# Refining a nanobody against a YcgL domain

The nanobody in this example covers a surface of the YcgL domain-containing protein KDG50_06495, from Gammaproteobacteria, where helices flank a stretch of β-strand. Aromatic and aliphatic side chains form a hydrophobic patch there, with polar and charged residues around it.

Target sequence: MKCWIYRSRPKPGLYVYLAEPEGFGAMPAELRGYVGSLELAMELELSPGRKLAREDIERVRENLADHGFHIQLPPRDDVHDDPTSPA

Starting nanobody: EVQLVESGGGLVQPGGSLRLSCAASGFTFLLYDMSWVRQAPGKGLEWIGRINIAGTIKYNPSLKSLVTISRDNSKNTLYLQMNSLRAEDTATYYCAKHIPMGPGSEGGFAGIDYWGQGTTVTVSS

Modelled complex:
Amino acid sequence: MKCWIYRSRPKPGLYVYLAEPEGFGAMPAELRGYVGSLELAMELELSPGRKLAREDIERVRENLADHGFHIQLPPRDDVHDDPTSPA
Amino acid sequence: EVQLVESGGGLVQPGGSLRLSCAASGFTFLLYDMSWVRQAPGKGLEWIGRINIAGTIKYNPSLKSLVTISRDNSKNTLYLQMNSLRAEDTATYYCAKHIPMGPGSEGGFAGIDYWGQGTTVTVSS
Repeated sequence: MKCWIYRSRPKPGLYVYLAEPEGFGAMPAELRGYVGSLELAMELELSPGRKLAREDIERVRENLADHGFHIQLPPRDDVHDDPTSPA
Repeated sequence: EVQLVESGGGLVQPGGSLRLSCAASGFTFLLYDMSWVRQAPGKGLEWIGRINIAGTIKYNPSLKSLVTISRDNSKNTLYLQMNSLRAEDTATYYCAKHIPMGPGSEGGFAGIDYWGQGTTVTVSS
């Protein structure tokens, strides 16, 4: 399956993977507003043997098949979402 | 600081309906999957369902006909609508936050990192 990877200009490190070129309508409107203007970074073939540097390819393929997009968030080095922490 | 505060619990008659709310703060709500979980007195946790950032909902199959999950990202609020309530639906109901783009499993507790304190629902005649 082929995908189109977009970089968010206002959110450095945020990437949007789309199942269709310019298929931004797959995202809910509030998410589209959050990610802001997107610029195409690359086109990529997601073949079963391909490895991604920072993402799980199978999770990306599932999201693209299910709803047409996948969001890669920036790394959060010092933020820890520990389930044992009190709210 | 992540906070999840459930409300809307109380006493309801069998066959009744109730809507629970979960007010979320301390994180960008629209970027995270959210779940409802419940625990009946003296029982283990039972996962109710999960709503993802696309708005798609996965329900526990045994509860699917009784509940509807929704979210309002403009209000940072998660909702649980329950209908046709029975005595066995008496439980404490918890709101839960998942880690970002967490495990691909569509069911259960995988990836939950924060919980609310819960709101109690009692179904009694």

Nothing here is measured in a laboratory: the structures are computed, and each effect is judged from the predicted interface. Numbering runs sequentially along each chain and follows no antibody scheme. Each round alters the best design so far, the current lead, and is compared with it.

## Round 1: I53D+P100H

The binder's I53, in CDR2, rests on target F69 and I71, while its P100, in CDR3, lies against target L73. The predicted effect is negative, and the variant cannot be placed reliably. A charge on the hydrophobic strand is plausibly costly, but the two changes cannot be separated here.

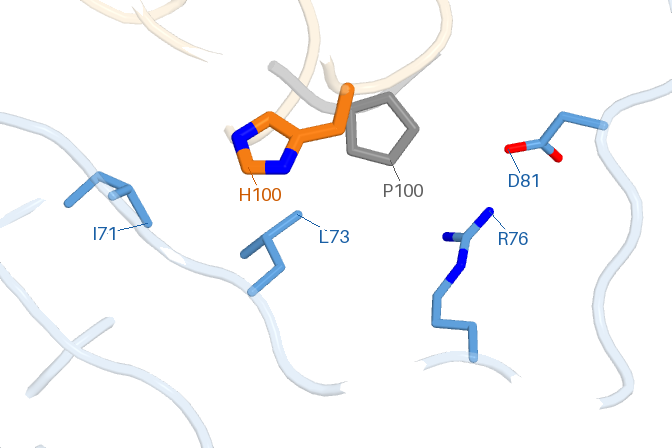
P100H is overlaid on the earlier pose, with the old side chain gray, the new one orange, and target I71, L73, R76 and D81 blue. Only one of the repeated predictions is pictured each time, with dashes for its possible hydrogen bonds; the discussion ignores those that don't recur across predictions.

## Round 2: I53N

This change alone puts an uncharged amide where isoleucine meets target F69 and I71. Again the predicted effect is negative, with no dependable pose. Losing nonpolar surface seems harmful even without adding charge.

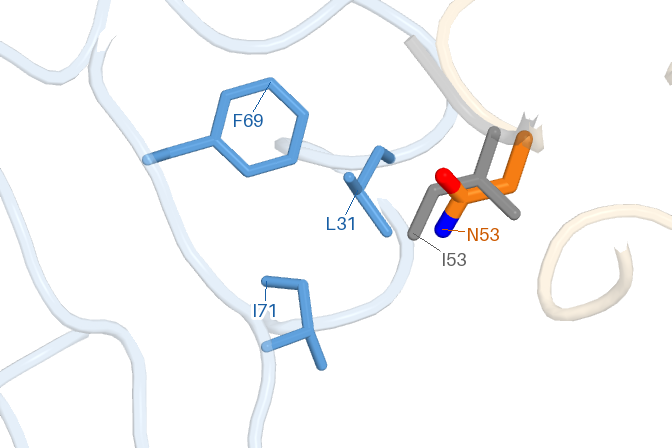
I53N is overlaid on the earlier pose beside target L31, F69 and I71.

## Round 3: L31F+M101G

Binder L31, in CDR1, contacts target Y34 and L73, and binder M101, in CDR3, contacts target H70. The pair has a negative predicted effect and leaves the binding geometry uncertain. The ring may crowd its neighbours, the glycine may give up useful packing, or both.

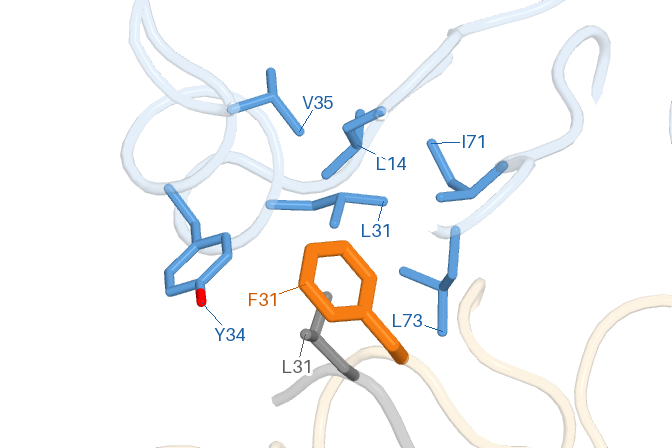
L31F appears among target L14, L31, Y34, V35, I71 and L73.

## Round 4: I53T

Threonine keeps the β-branching of the isoleucine that faces target F69 and I71, but is smaller and carries a hydroxyl. The predicted effect is negative, and no clear pose emerges. Every replacement so far is more polar than isoleucine, which suggests that this site needs a hydrophobic partner.

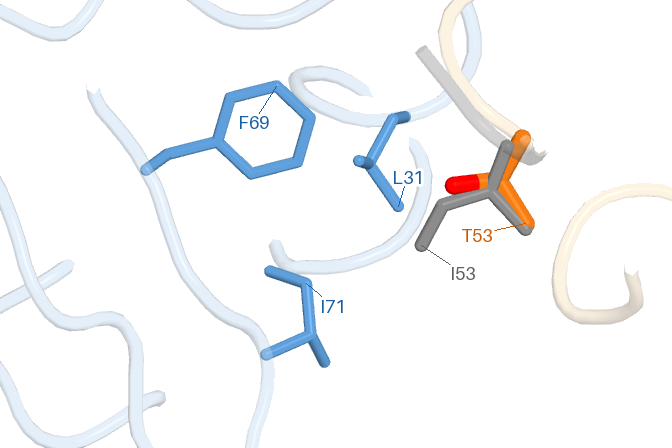
I53T is superimposed on the earlier pose with target L31, F69 and I71.

## Round 5: L31Y

Tyrosine replaces the binder leucine that touches target Y34 and L73. The predicted effect is negative, with the nanobody's placement unresolved. Both variants with a ring here fare poorly, so the space may suit a smaller aliphatic group.

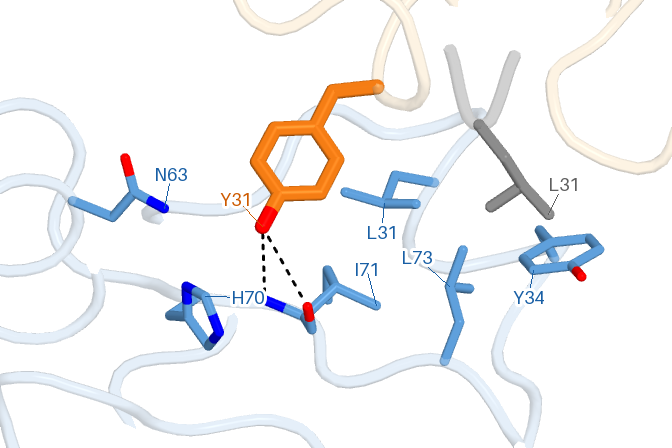
L31Y is shown with target L31, Y34, N63, H70, I71 and L73.

## Round 6: P103G

The binder's P103, in CDR3, only grazes target R59. Glycine has a positive predicted effect, and this variant becomes the current lead. The pose shifts, although G103 makes no lasting contact itself. Removing the proline ring may let the loop settle more favorably.

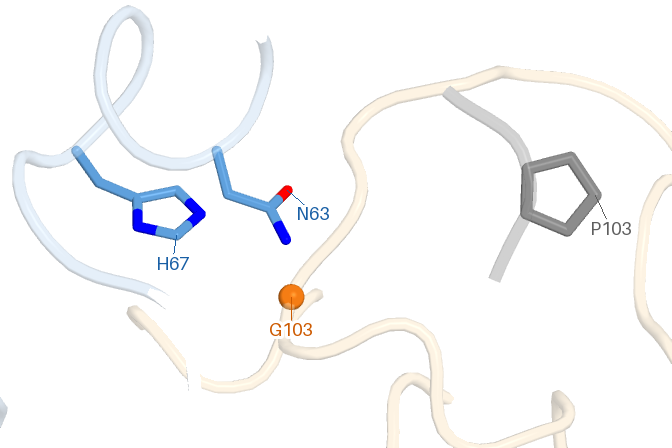
P103G is shown near target N63 and H67, with the old binder overlaid on the new pose.

## Round 7: G103Y

The new glycine, which has no steady partner, gives way to tyrosine. The predicted effect is neutral, so glycine stays. Y103 forms a hydrogen bond to the backbone of target R54, apparently for little net benefit.

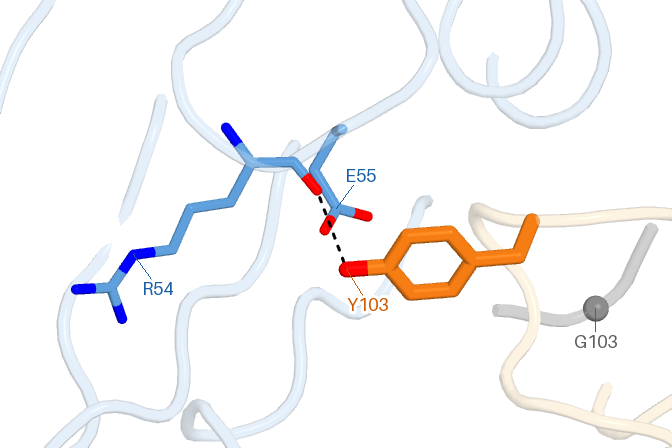
G103Y appears beside target R54 and E55, with the old binder overlaid on the new pose.

## Round 8: Y32R

In the current lead, Y32 of CDR1 leans on target L73. Arginine proves neutral in its predicted effect and is not kept. It only brushes target L73 and D77, suggesting that the aromatic contact is dispensable in this design.

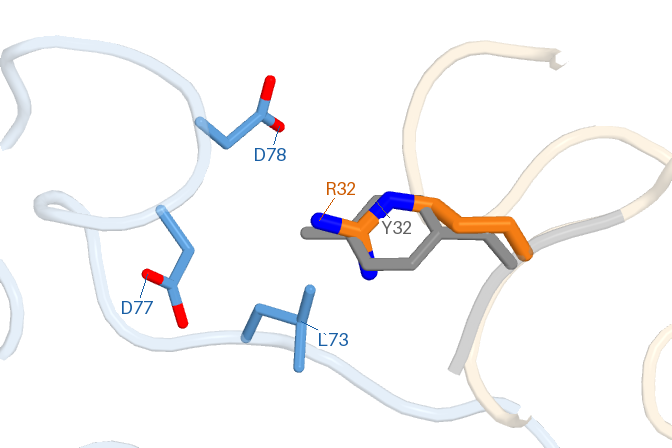
Y32R is shown with target L73, D77 and D78.

## Round 9: G102M+E106A

Both changes fall in CDR3, where G102 has no persistent contact and E106 skims target E62. The predicted effect is strongly positive, and both enter the current lead.

M102 lightly touches target R59 and N63, and A106 has no regular partner. The gains lie elsewhere: binder N52 hydrogen-bonds to target H67, and binder M101 now also packs against target H67 and F69. Methionine may favor a useful loop shape, while alanine may relieve repulsion from target E62. This round cannot divide the credit.

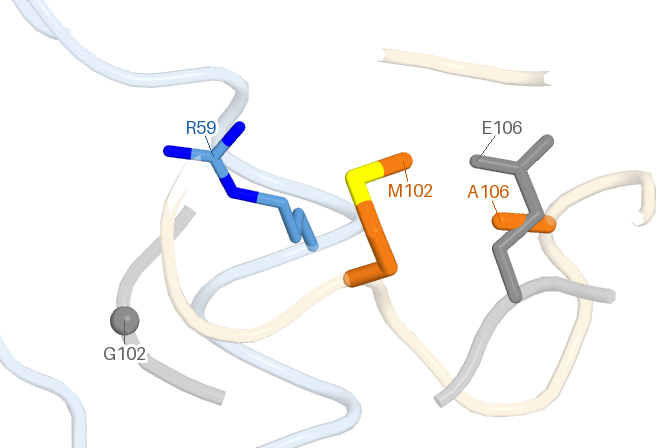
G102M+E106A is shown with target R59, the old binder overlaid on the new pose.

## Round 10: G103Y

Tyrosine is tried again, now that binder G103 lies in glancing contact with target R59, E62 and N63. This time the predicted effect is strongly negative. The pose moves, Y103 finds no stable partner, and binder M101 loses its backbone hydrogen bond to target N63 and its packing against N63 and H67. A change tolerated earlier probably no longer fits with the loop close to the helix.

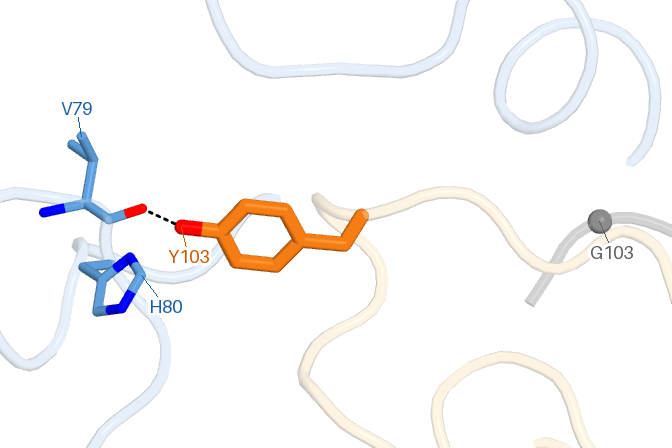
G103Y appears with target V79 and H80, the old binder overlaid on the new pose.

## Round 11: G103I

Isoleucine replaces the same glycine beside target R59, E62 and N63. The result is a strongly negative predicted effect. I103 does pack against target E62, but binder M101 loses contact with target H67, and binder S105 loses a hydrogen bond to E62. Added bulk seems to displace the neighbouring residues.

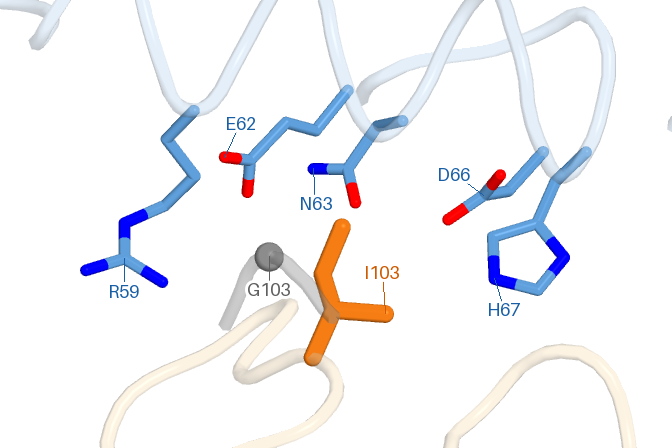
G103I is shown with target R59, E62, N63, D66 and H67.

## Round 12: S105W

S105, in CDR3, hydrogen-bonds to target E62 through both backbone and side chain. With tryptophan, the predicted effect is strongly negative. W105 merely grazes target D66, and binder M101 loses its backbone bond to target N63 and its packing on H67 and F69. The large ring probably unseats this stretch of the loop.

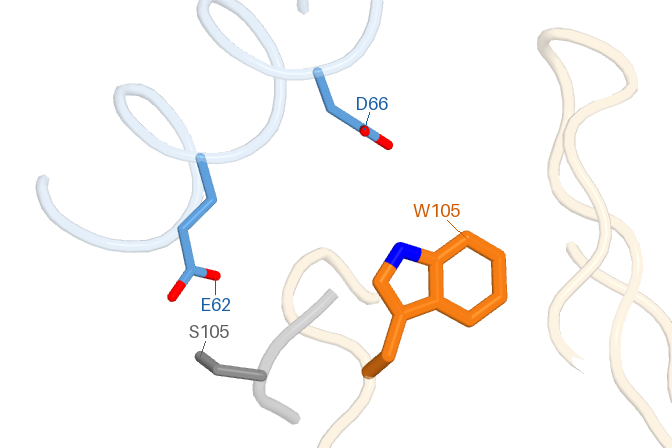
S105W appears beside target E62 and D66.

## Round 13: L30Y

The binder's L30, in CDR1, nestles against target L31 and Y34. Tyrosine brings a strongly negative predicted effect, and no trustworthy pose is found. As at the adjacent binder position, an aromatic ring may be too large for a space that leucine fits.

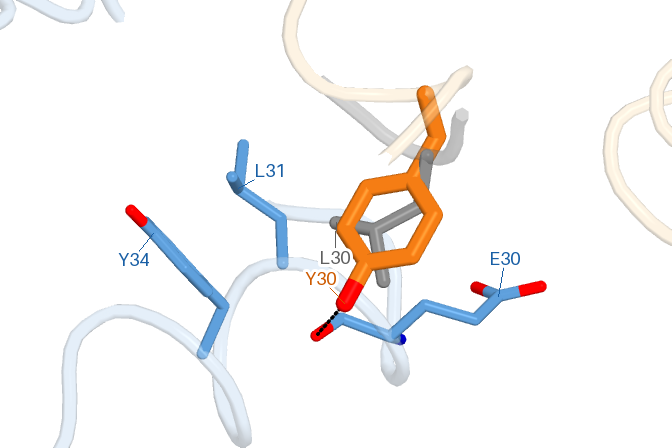
L30Y is shown with target E30, L31 and Y34.

## Round 14: P100G

Glycine replaces the CDR3 proline that sits against target L73. The predicted effect is positive, and the change joins the current lead. G100 keeps only a faint contact with L73, but binder L31 now reaches target L14, and the backbone hydrogen bond to target N63 passes from binder M101 to M102. Backbone freedom is plausibly worth more here than the proline's packing.

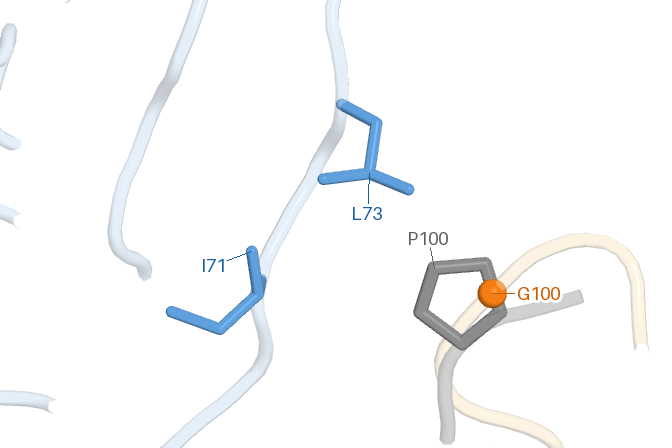
P100G appears next to target I71 and L73.

## Round 15: M102G

Binder M102, whose backbone bonds to target N63, reverts to glycine. The predicted effect is strongly negative. That bond survives, but binder S105 loses its backbone bond to target E62. This single change shows that methionine matters in the current lead. Its direct contacts do not explain why, though it may help hold the loop's shape.

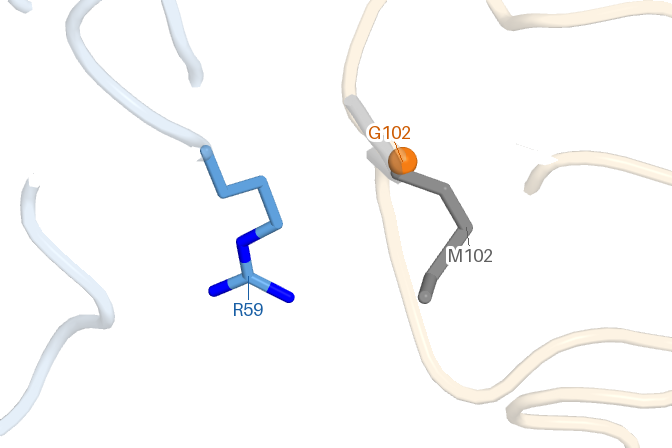
M102G is shown beside target R59.

## Round 16: S105N

Asparagine replaces the binder serine whose backbone and hydroxyl engage target E62. The predicted effect is neutral, and serine is retained. N105 preserves both kinds of hydrogen bond and also packs against E62, so another compact hydrogen-bond donor appears to serve about as well.

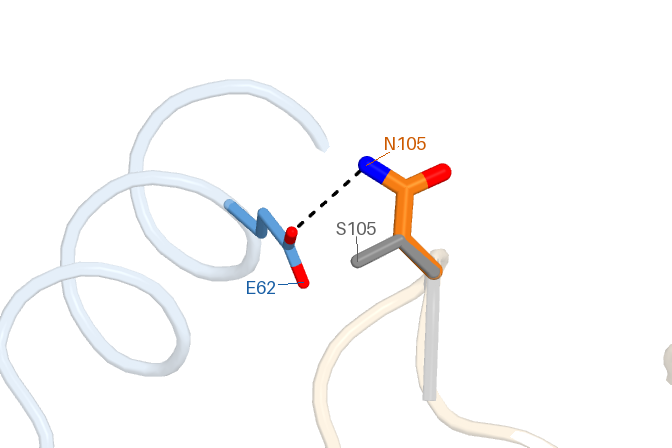
S105N is shown with target E62.

## The final design

The best design is the one from round 14. It carries P100G+G102M+P103G+E106A, and its interface is modelled with confidence. Relative to the start, the combined predicted effect is strongly positive.

Final nanobody: EVQLVESGGGLVQPGGSLRLSCAASGFTFLLYDMSWVRQAPGKGLEWIGRINIAGTIKYNPSLKSLVTISRDNSKNTLYLQMNSLRAEDTATYYCAKHIGMMGGSAGGFAGIDYWGQGTTVTVSS

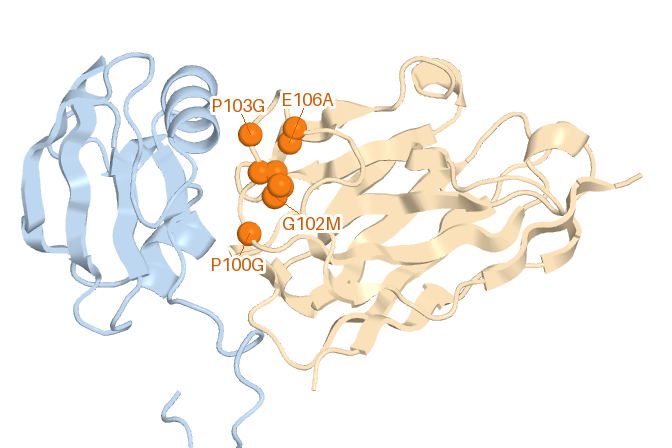
The final complex shows the target in pale blue and the binder in pale orange, with side chains that differ from the start as orange spheres.

## What this target wants from a binder

The predictions favor aliphatic side chains on the hydrophobic patch: binder L30 against target L31 and Y34, binder L31 against target L14, Y34 and L73, and binder I53 against target F69 and I71. Binder M101 adds packing across target N63, H67, F69 and H70, although it is never changed alone. Polar links from binder N52, N73 and D113 to target H67, E30 and R76, respectively, are modelled but untested.

Along the target helix bearing R59, E62 and N63, the predictions favor a CDR3 that comes close enough to hydrogen-bond through its backbone. That loop does best with glycine at 100 and 103, methionine at 102, and a compact donor such as serine or asparagine at 105. The separate value of alanine at 106 is unknown.

The changes to avoid in the binder, on these predictions, are aromatic rings at 30 and 31, polar or charged residues at 53, and, once the loop lies against the helix, glycine at 102 or bulky side chains at 103 and 105.